# Nanobody mutations against the toxin YoeB

The target was the toxin YoeB from the Parcubacteria group.

Target sequence: MYTLSPTRRYVDAAKKFNEKTKEKLKAQHELLAENPFHPSLRTKPLKGKLRGIFSFRIGRDRRGLFAINTQDKIIELLRLDWRSRIYQ

Starting nanobody, numbered sequentially along the chain: QVQLVESGGGLVQAGGSLRLSCAASGSNFSDLMMGWYRQAPGKQRDFLAVITGDGRTYYADSVKGRFTISRDNAKNTAYLQMNSLKVEDTAVYYCAAWDADDLDTDYWGQGTQVTVSS

In silico complex, binder last:
């Protein structure tokens, strides 16, 4: 299993979620730790300045960004935002 | 839109090998992350492997060392080389693709059956 290592920015954004979205985020974190390419995460690679980074889905309208250190089994949780903002 | 066509499935004896192919069309293939998943009857679809456009690979622990994902960008094709096959590898194998520019769409093939007999 992977260890999840959130940034301060990630934690601060998560605190702003309502309880329903926090429950969805918790479920996605369990999937990420088990398998960052689980189908329910809908993991996608990013381009350009974010090359090497992946996104995962929380509900229909939120996304999280993460990086994978496969050698140390660490997932660095970088950002959470609305899907319309997170790639800009 | 991306269309995916799997081939190479079939019946194989335990300990044998099989290579699956996934031909992709309808997008710039080098921008796609390609993946292989499988689903046994009554089970959820399981992750096996992905390969990014720039060639980085990630594997499920259950198949690491036995399965190898690769891609040929000139042929717009991804491959799954499966070695040391076991009866528990019996499943429908699905090719998948993700385009960073298409945030809402997952592309899946129709699946190809792999049956491993003892």
């Amino acid at each position: 299993m992977y260890t999840l290592s959130p940034t301060r920015r990630y934690v601060d954004a998560a605190k702003k979620f309502n309880e329903k979205t926090k429950e969805k985020l918790k479920a996605q974190h369990e999937l990420l730790a088990e398998n960052p390419f689980h189908p329910s995460l809908r993991t996608k690679p990013l381009k350009g300045k974010l090359r090497g980074i992946f996104s995962f889905r929380i509900g229909r309208d939120r996304r999280g960004l993460f990086a994978i250190n496969t050698q140390d089994k660490i997932i660095e949780l970088l950002r959470l935002d609305w899907r319309s903002r997170i790639y800009q | 839109q991306v269309q995916l066509v799997e081939s190479g499935g079939g019946l194989v004896q335990a300990g044998g090998s099989l290579r699956l192919s996934c031909a992709a069309s309808g997008s710039n293939f080098s921008d796609l992350m390609m993946g292989w998943y499988r689903q046994a009857p009554g089970k959820q679809r399981d992750f096996l492997a992905v390969i990014t456009g720039d060639g980085r690979t990630y594997y499920a622990d259950s198949v690491k060392g036995r399965f190898t994902i690769s891609r040929d960008n000139a042929k717009n094709t991804a491959y799954l080389q499966m070695n040391s096959l076991k009866v528990e590898d019996t499943a429908v194998y699905y090719c998948a693709a993700w385009d960073a520019d298409d945030l809402d769409t997952d592309y899946w093939g129709q699946g190809t059956q792999v049956t491993v007999s003892s």

All structures and binding outcomes below are predictions from modelling, not measurements.

## Trial 1: G55→R

When G55→R was made in CDR2, the binder was predicted to bind about as well as its parent, the starting design. Neither glycine nor arginine kept a lasting contact with the target, although binder W108 gained packing against target P39. The parent was retained.

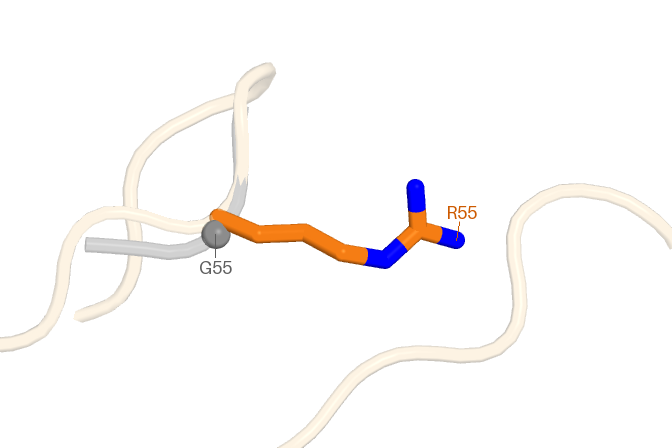
Close-up of G55→R, with the old side chain in gray and the new one in orange; target residues, blue in these views, are too distant to appear here. Here and below, any dashes link polar atoms that lie close in one sampled model; the description keeps to bonds found in a majority of the models.

## Trial 2: D101→W and T105→Q

When D101→W and T105→Q were introduced together into CDR3, predicted binding weakened. In the parent, D101 lay against target K47 and formed a salt bridge with it, while T105 made a backbone hydrogen bond to target K44. The mutant could not be placed reliably on the target, so its contacts were unknown. The larger side chains may have disturbed the loop's fit, but neither could be blamed individually, and both were discarded.

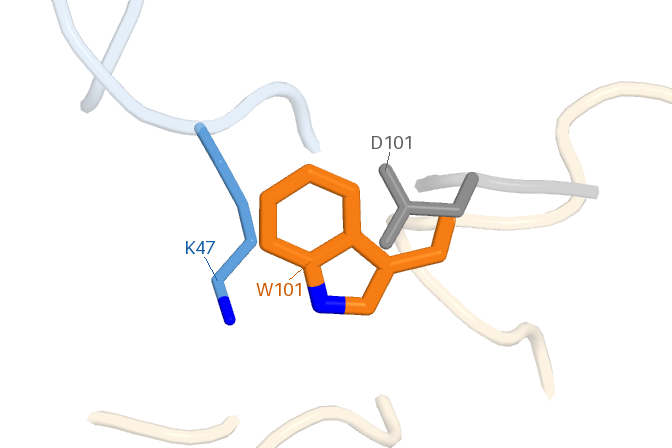
Close-up of D101→W with target K47.

## Trial 3: D99→E

The predicted effect of D99→E in CDR3 was neutral. The aspartate had only grazed target K44, and the longer glutamate only grazed target P45. Binder D101 exchanged its salt bridge with target K47 for hydrogen bonds to the backbone of P45 and K47, and binder D54 came to rest against target R51. These shifts brought no clear net gain, and the parent was kept.

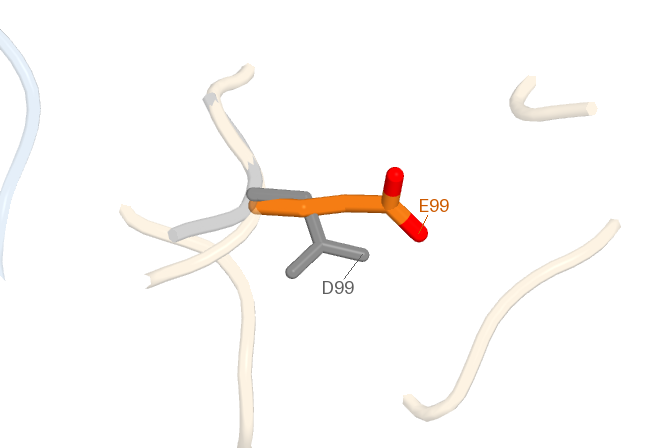
Close-up of D99→E, with no target residue near enough to be drawn.

## Trial 4: D106→Y

With D106→Y in CDR3, computed binding came out weaker than for the parent. The aspartate had formed salt bridges with target R42 and K44. Tyrosine instead lay against target P39 and R42 and hydrogen-bonded to the P39 backbone, while binder T52 and W108 gained contact with target P45 and P39, respectively. The added packing apparently did not make up for removing a negative charge from this basic patch. D106 was retained.

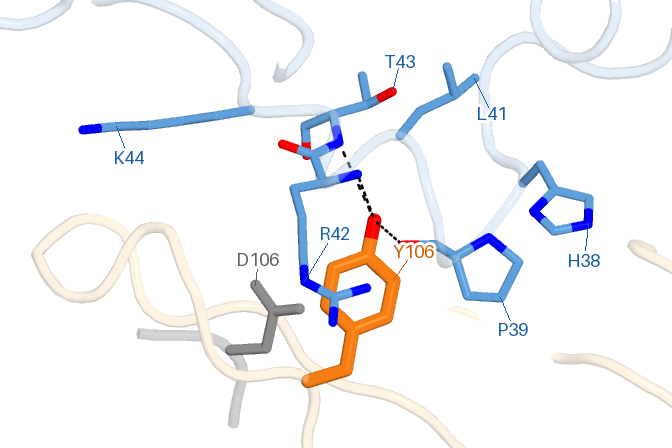
Close-up of D106→Y with nearby target residues, including P39, R42 and K44.

## Trial 5: W98→Y

With W98→Y in CDR3, the modelled binder appeared to outbind the parent. Tryptophan had rested against target K44, whereas tyrosine only brushed target T43 and P45. Binder D106 also gained packing against target R42. Because position 98 itself lost contact, one inference was that a smaller side chain let the rest of the loop settle more favorably. This design became the parent.

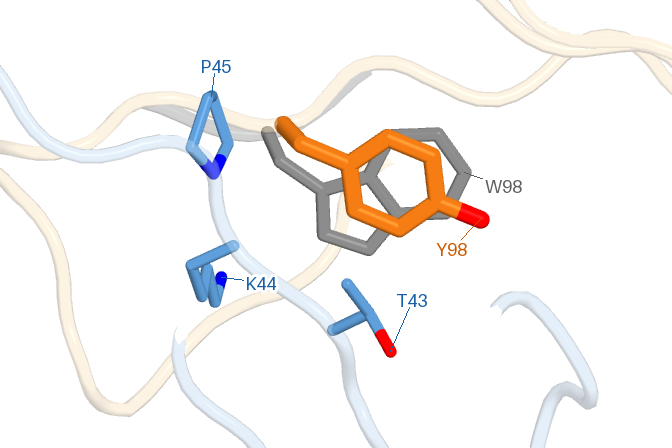
Close-up of W98→Y with target T43, K44 and P45.

## Trial 6: D104→I and D106→T

When D104→I and D106→T were both made in CDR3, the binder was predicted to bind far worse. D104 had formed salt bridges with target R63 and R83 and a backbone hydrogen bond to target R42. D106 had paired with target R42 and K44. Modelling gave no dependable bound structure for the mutant. Stripping the acidic partners from these basic residues was a likely cause, although the share of each mutation was unresolved. Neither was kept.

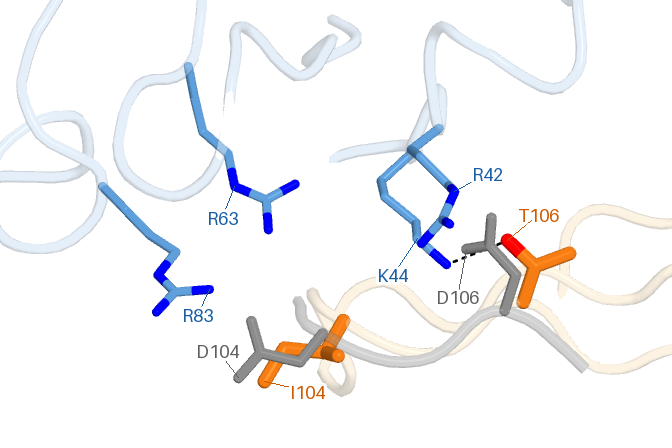
Close-up of D104→I and D106→T with target R42, K44, R63 and R83.

## Trial 7: A100→V

Introducing A100→V into CDR3 weakened predicted binding. Alanine had sat against target L46 and K47, and valine contacted P45 and K47 instead. The shift suggested that a branched side chain fitted less comfortably than a methyl group against this target loop. A100 stayed.

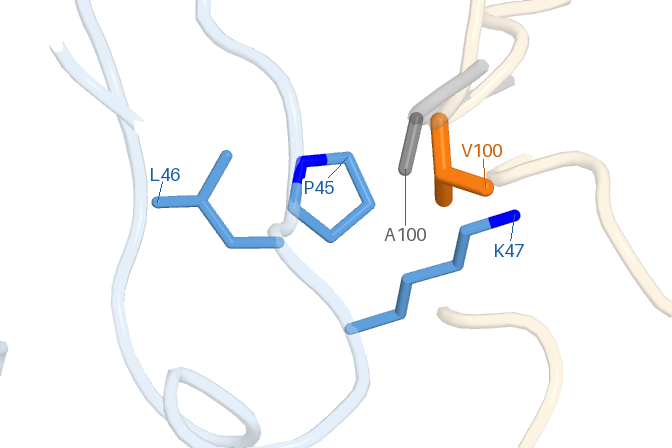
Close-up of A100→V with target P45, L46 and K47.

## Trial 8: D101→N

The effect of D101→N on predicted binding was positive. Aspartate's packing and salt bridge with target K47 gave way to a hydrogen bond from asparagine, and binder D31 in CDR1 also lost its salt bridge to that lysine. These losses did not themselves explain the gain. A neutral amide may have been cheaper to shield from water, or may have eased repulsion within the aspartate-rich CDR3. N101 joined Y98 in the new parent.

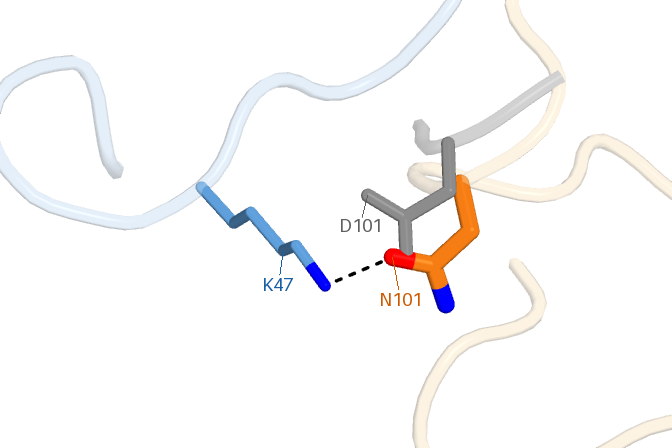
Close-up of D101→N with target K47.

## Trial 9: T105→N

With T105→N in CDR3, computed binding came out about equal to the parent's. Both residues made a backbone hydrogen bond to target K44. Such a bond depends mainly on the path of the chain, which probably explained why one small polar side chain could replace another. The parent was unchanged.

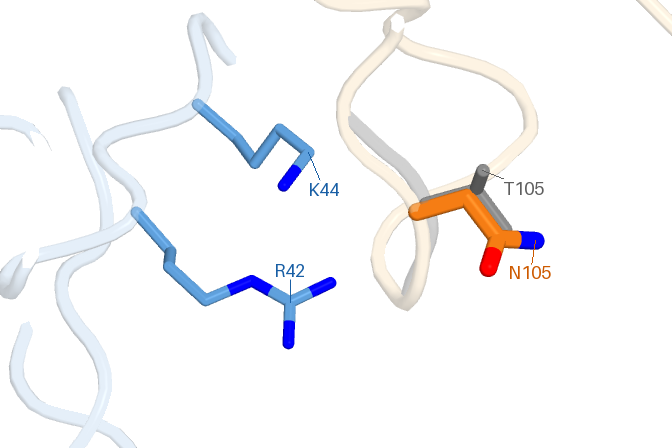
Close-up of T105→N with target R42 and K44.

## Trial 10: D106→G

With D106→G in place, the binder appeared to underperform the parent in the model. Aspartate had lain against target R42 and formed salt bridges with R42 and K44, whereas glycine held no persistent contact. Binder D31 recovered its salt bridge with target K47, but this evidently did not compensate. Together with the tyrosine result, this pointed to a need for the negative charge at position 106, and the mutation was dropped.

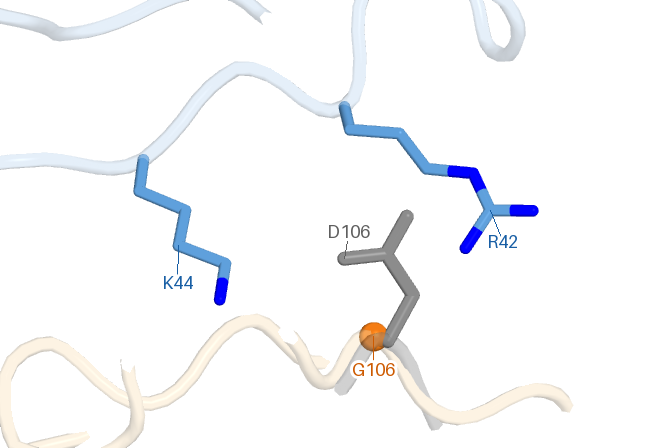
Close-up of D106→G with target R42 and K44.

## Trial 11: M33→Q

When M33→Q was made in CDR1, the binder was expected to bind far worse. Methionine had packed against target F37 and P45, and glutamine kept only P45. Binder Y37 also lost its hydrogen bond to the target F37 backbone, binder F47 lost contact with target N35, and binder N101 lost its hydrogen bond to target K47, although binder D31 paired with K47 again. A polar amide probably suited this hydrophobic surface poorly, loosening the neighboring framework contacts as well. M33 was retained.

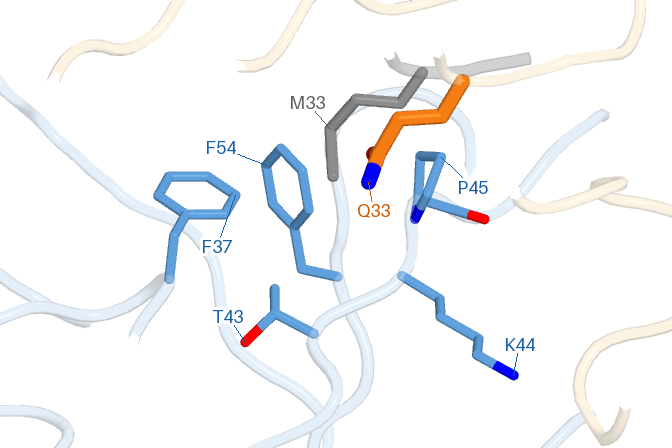
Close-up of M33→Q with nearby target residues, including F37, P45 and F54.

## Trial 12: Y98→M

When Y98→M was introduced, predicted binding improved. In the current parent, tyrosine rested against target K44, whereas methionine made only glancing contact with target T43, K44 and P45. Binder M33 gained packing against target F54 and binder D31 regained its salt bridge with target K47, while binder L103 lost contact with target K44. As with W98→Y, a slimmer side chain may have helped by leaving room for other contacts. The design carrying M98 and N101 became the parent.

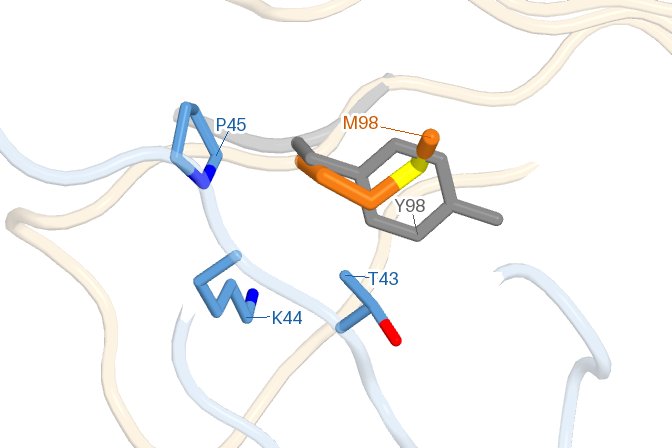
Close-up of Y98→M with target T43, K44 and P45.

## Trial 13: Y58→S

The predicted effect of Y58→S in CDR2 was strongly negative. Tyrosine had spanned target F37, F54, I68 and T70, whereas serine reached only F37. Serine kept a hydroxyl but lacked the ring, so the loss most likely came from uncovering this largely hydrophobic patch. Y58 was kept.

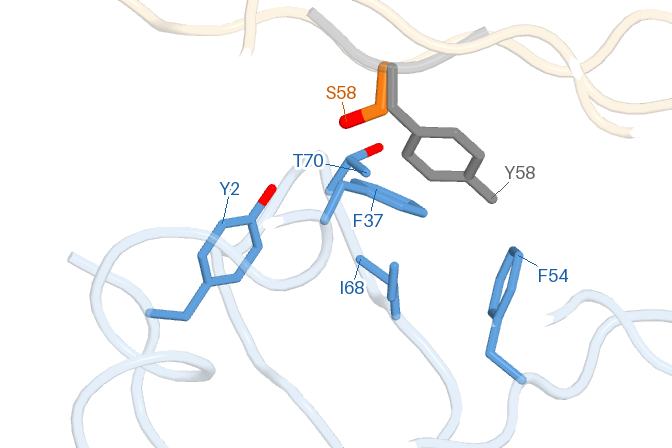
Close-up of Y58→S with nearby target residues, including F37, F54, I68 and T70.

## Trial 14: S30→L and L32→I

With S30→L and L32→I in CDR1, computed binding came out stronger than for the parent. Neither position touched the target consistently before or after, so the contacts did not explain the result. An indirect effect on the loop bearing binder D31 and M33 was possible, and neither mutation could be credited alone. Both were carried forward with M98 and N101.

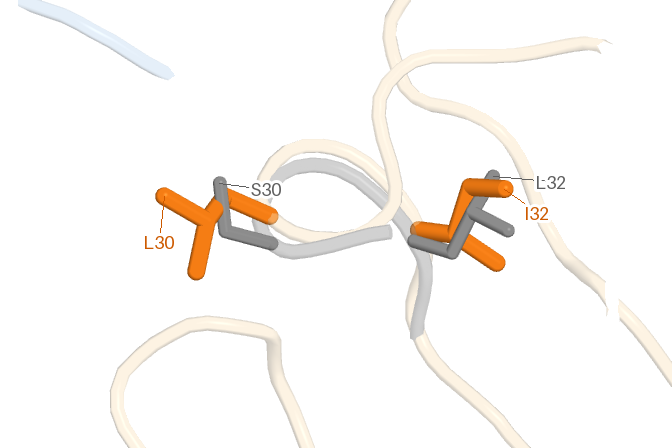
Close-up of S30→L and L32→I, with no target residue near enough to be drawn.

## Trial 15: Y58→F and D102→G

With Y58→F in CDR2 and D102→G in CDR3, the modelled binder appeared to fall short of the parent. Phenylalanine kept tyrosine's contacts with target F37, F54 and I68 but not T70. Glycine lost the backbone hydrogen bond that D102 had made to target K44. Binder L103 and W108 lost their packing against target Y87 and P39, respectively, while binder R56 gained a hydrogen bond to the target I68 backbone. The missing hydroxyl, a more flexible CDR3, or both could have been responsible. The pair was discarded.

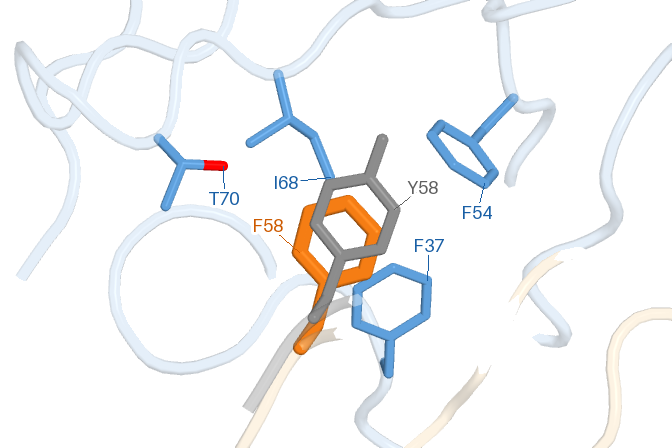
Close-up of Y58→F with target F37, F54, I68 and T70.

## Trial 16: D102→W

When D102→W was made, the binder was predicted to bind worse. Tryptophan preserved the backbone hydrogen bond to target K44, but the surrounding contacts shifted. Binder D99 gained a backbone hydrogen bond to K44 and a salt bridge with target K47. Meanwhile, binder A100, N101 and W108 lost their respective contacts with target P45, K47 and P39. Aspartate may have helped hold the loop in shape near this basic surface, a role that neither tryptophan nor glycine appeared to fill. The parent was retained.

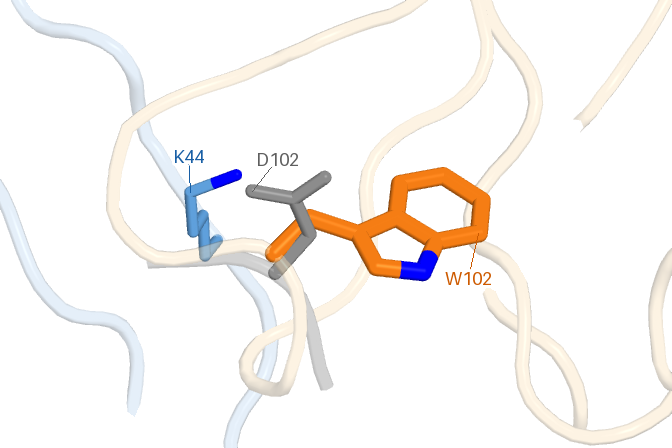
Close-up of D102→W with target K44.

## Final design

The best design came from trial 14 and differed from the start by S30→L, L32→I, W98→M and D101→N. It was predicted to bind far better than the starting nanobody, and its interface was modelled with confidence.

Final sequence: QVQLVESGGGLVQAGGSLRLSCAASGSNFLDIMMGWYRQAPGKQRDFLAVITGDGRTYYADSVKGRFTISRDNAKNTAYLQMNSLKVEDTAVYYCAAMDANDLDTDYWGQGTQVTVSS

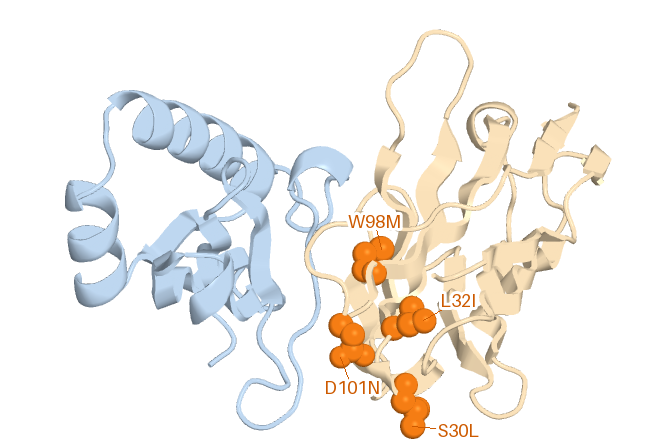
The final complex, with the target in pale blue, the binder in pale orange and the side chains that differ from the start as orange spheres.

## What the predictions favor against YoeB

The predictions favored nonpolar cover for the target surface formed by F37, P45, F54 and I68. This came chiefly from methionine at binder position 33 and the tyrosine ring at 58, where glutamine and serine, respectively, caused large predicted losses. Binder Y37, F47, V50 and T52 added contacts around this surface, and binder D61 paired with target K73, but these positions were not varied.

Against the target's basic residues, the predictions favored an acidic CDR3. In the final model, binder D104 paired with target R63 and R83, and binder D106 with target K44. Every design that replaced D106 fared worse, whereas D104 was replaced only alongside it. Backbone hydrogen bonds from binder positions 102 to 105 held the loop against target R42, K44 and R63, with aspartate preferred at 102 and either threonine or asparagine accepted at 105. Charge was not favored everywhere: neutral asparagine did better than aspartate at 101, beside target K47, which also paired with binder D31.

Methionine was preferred to the aromatic residues tried at 98, and alanine to valine at 100. The L30 and I32 pair was favored without direct contact, while the changes tried at 55 and 99 made little difference. The changes to avoid, on these predictions, were a polar residue at 33, loss of the ring at 58, loss of the charge at 106, and added bulk at 100 or 102.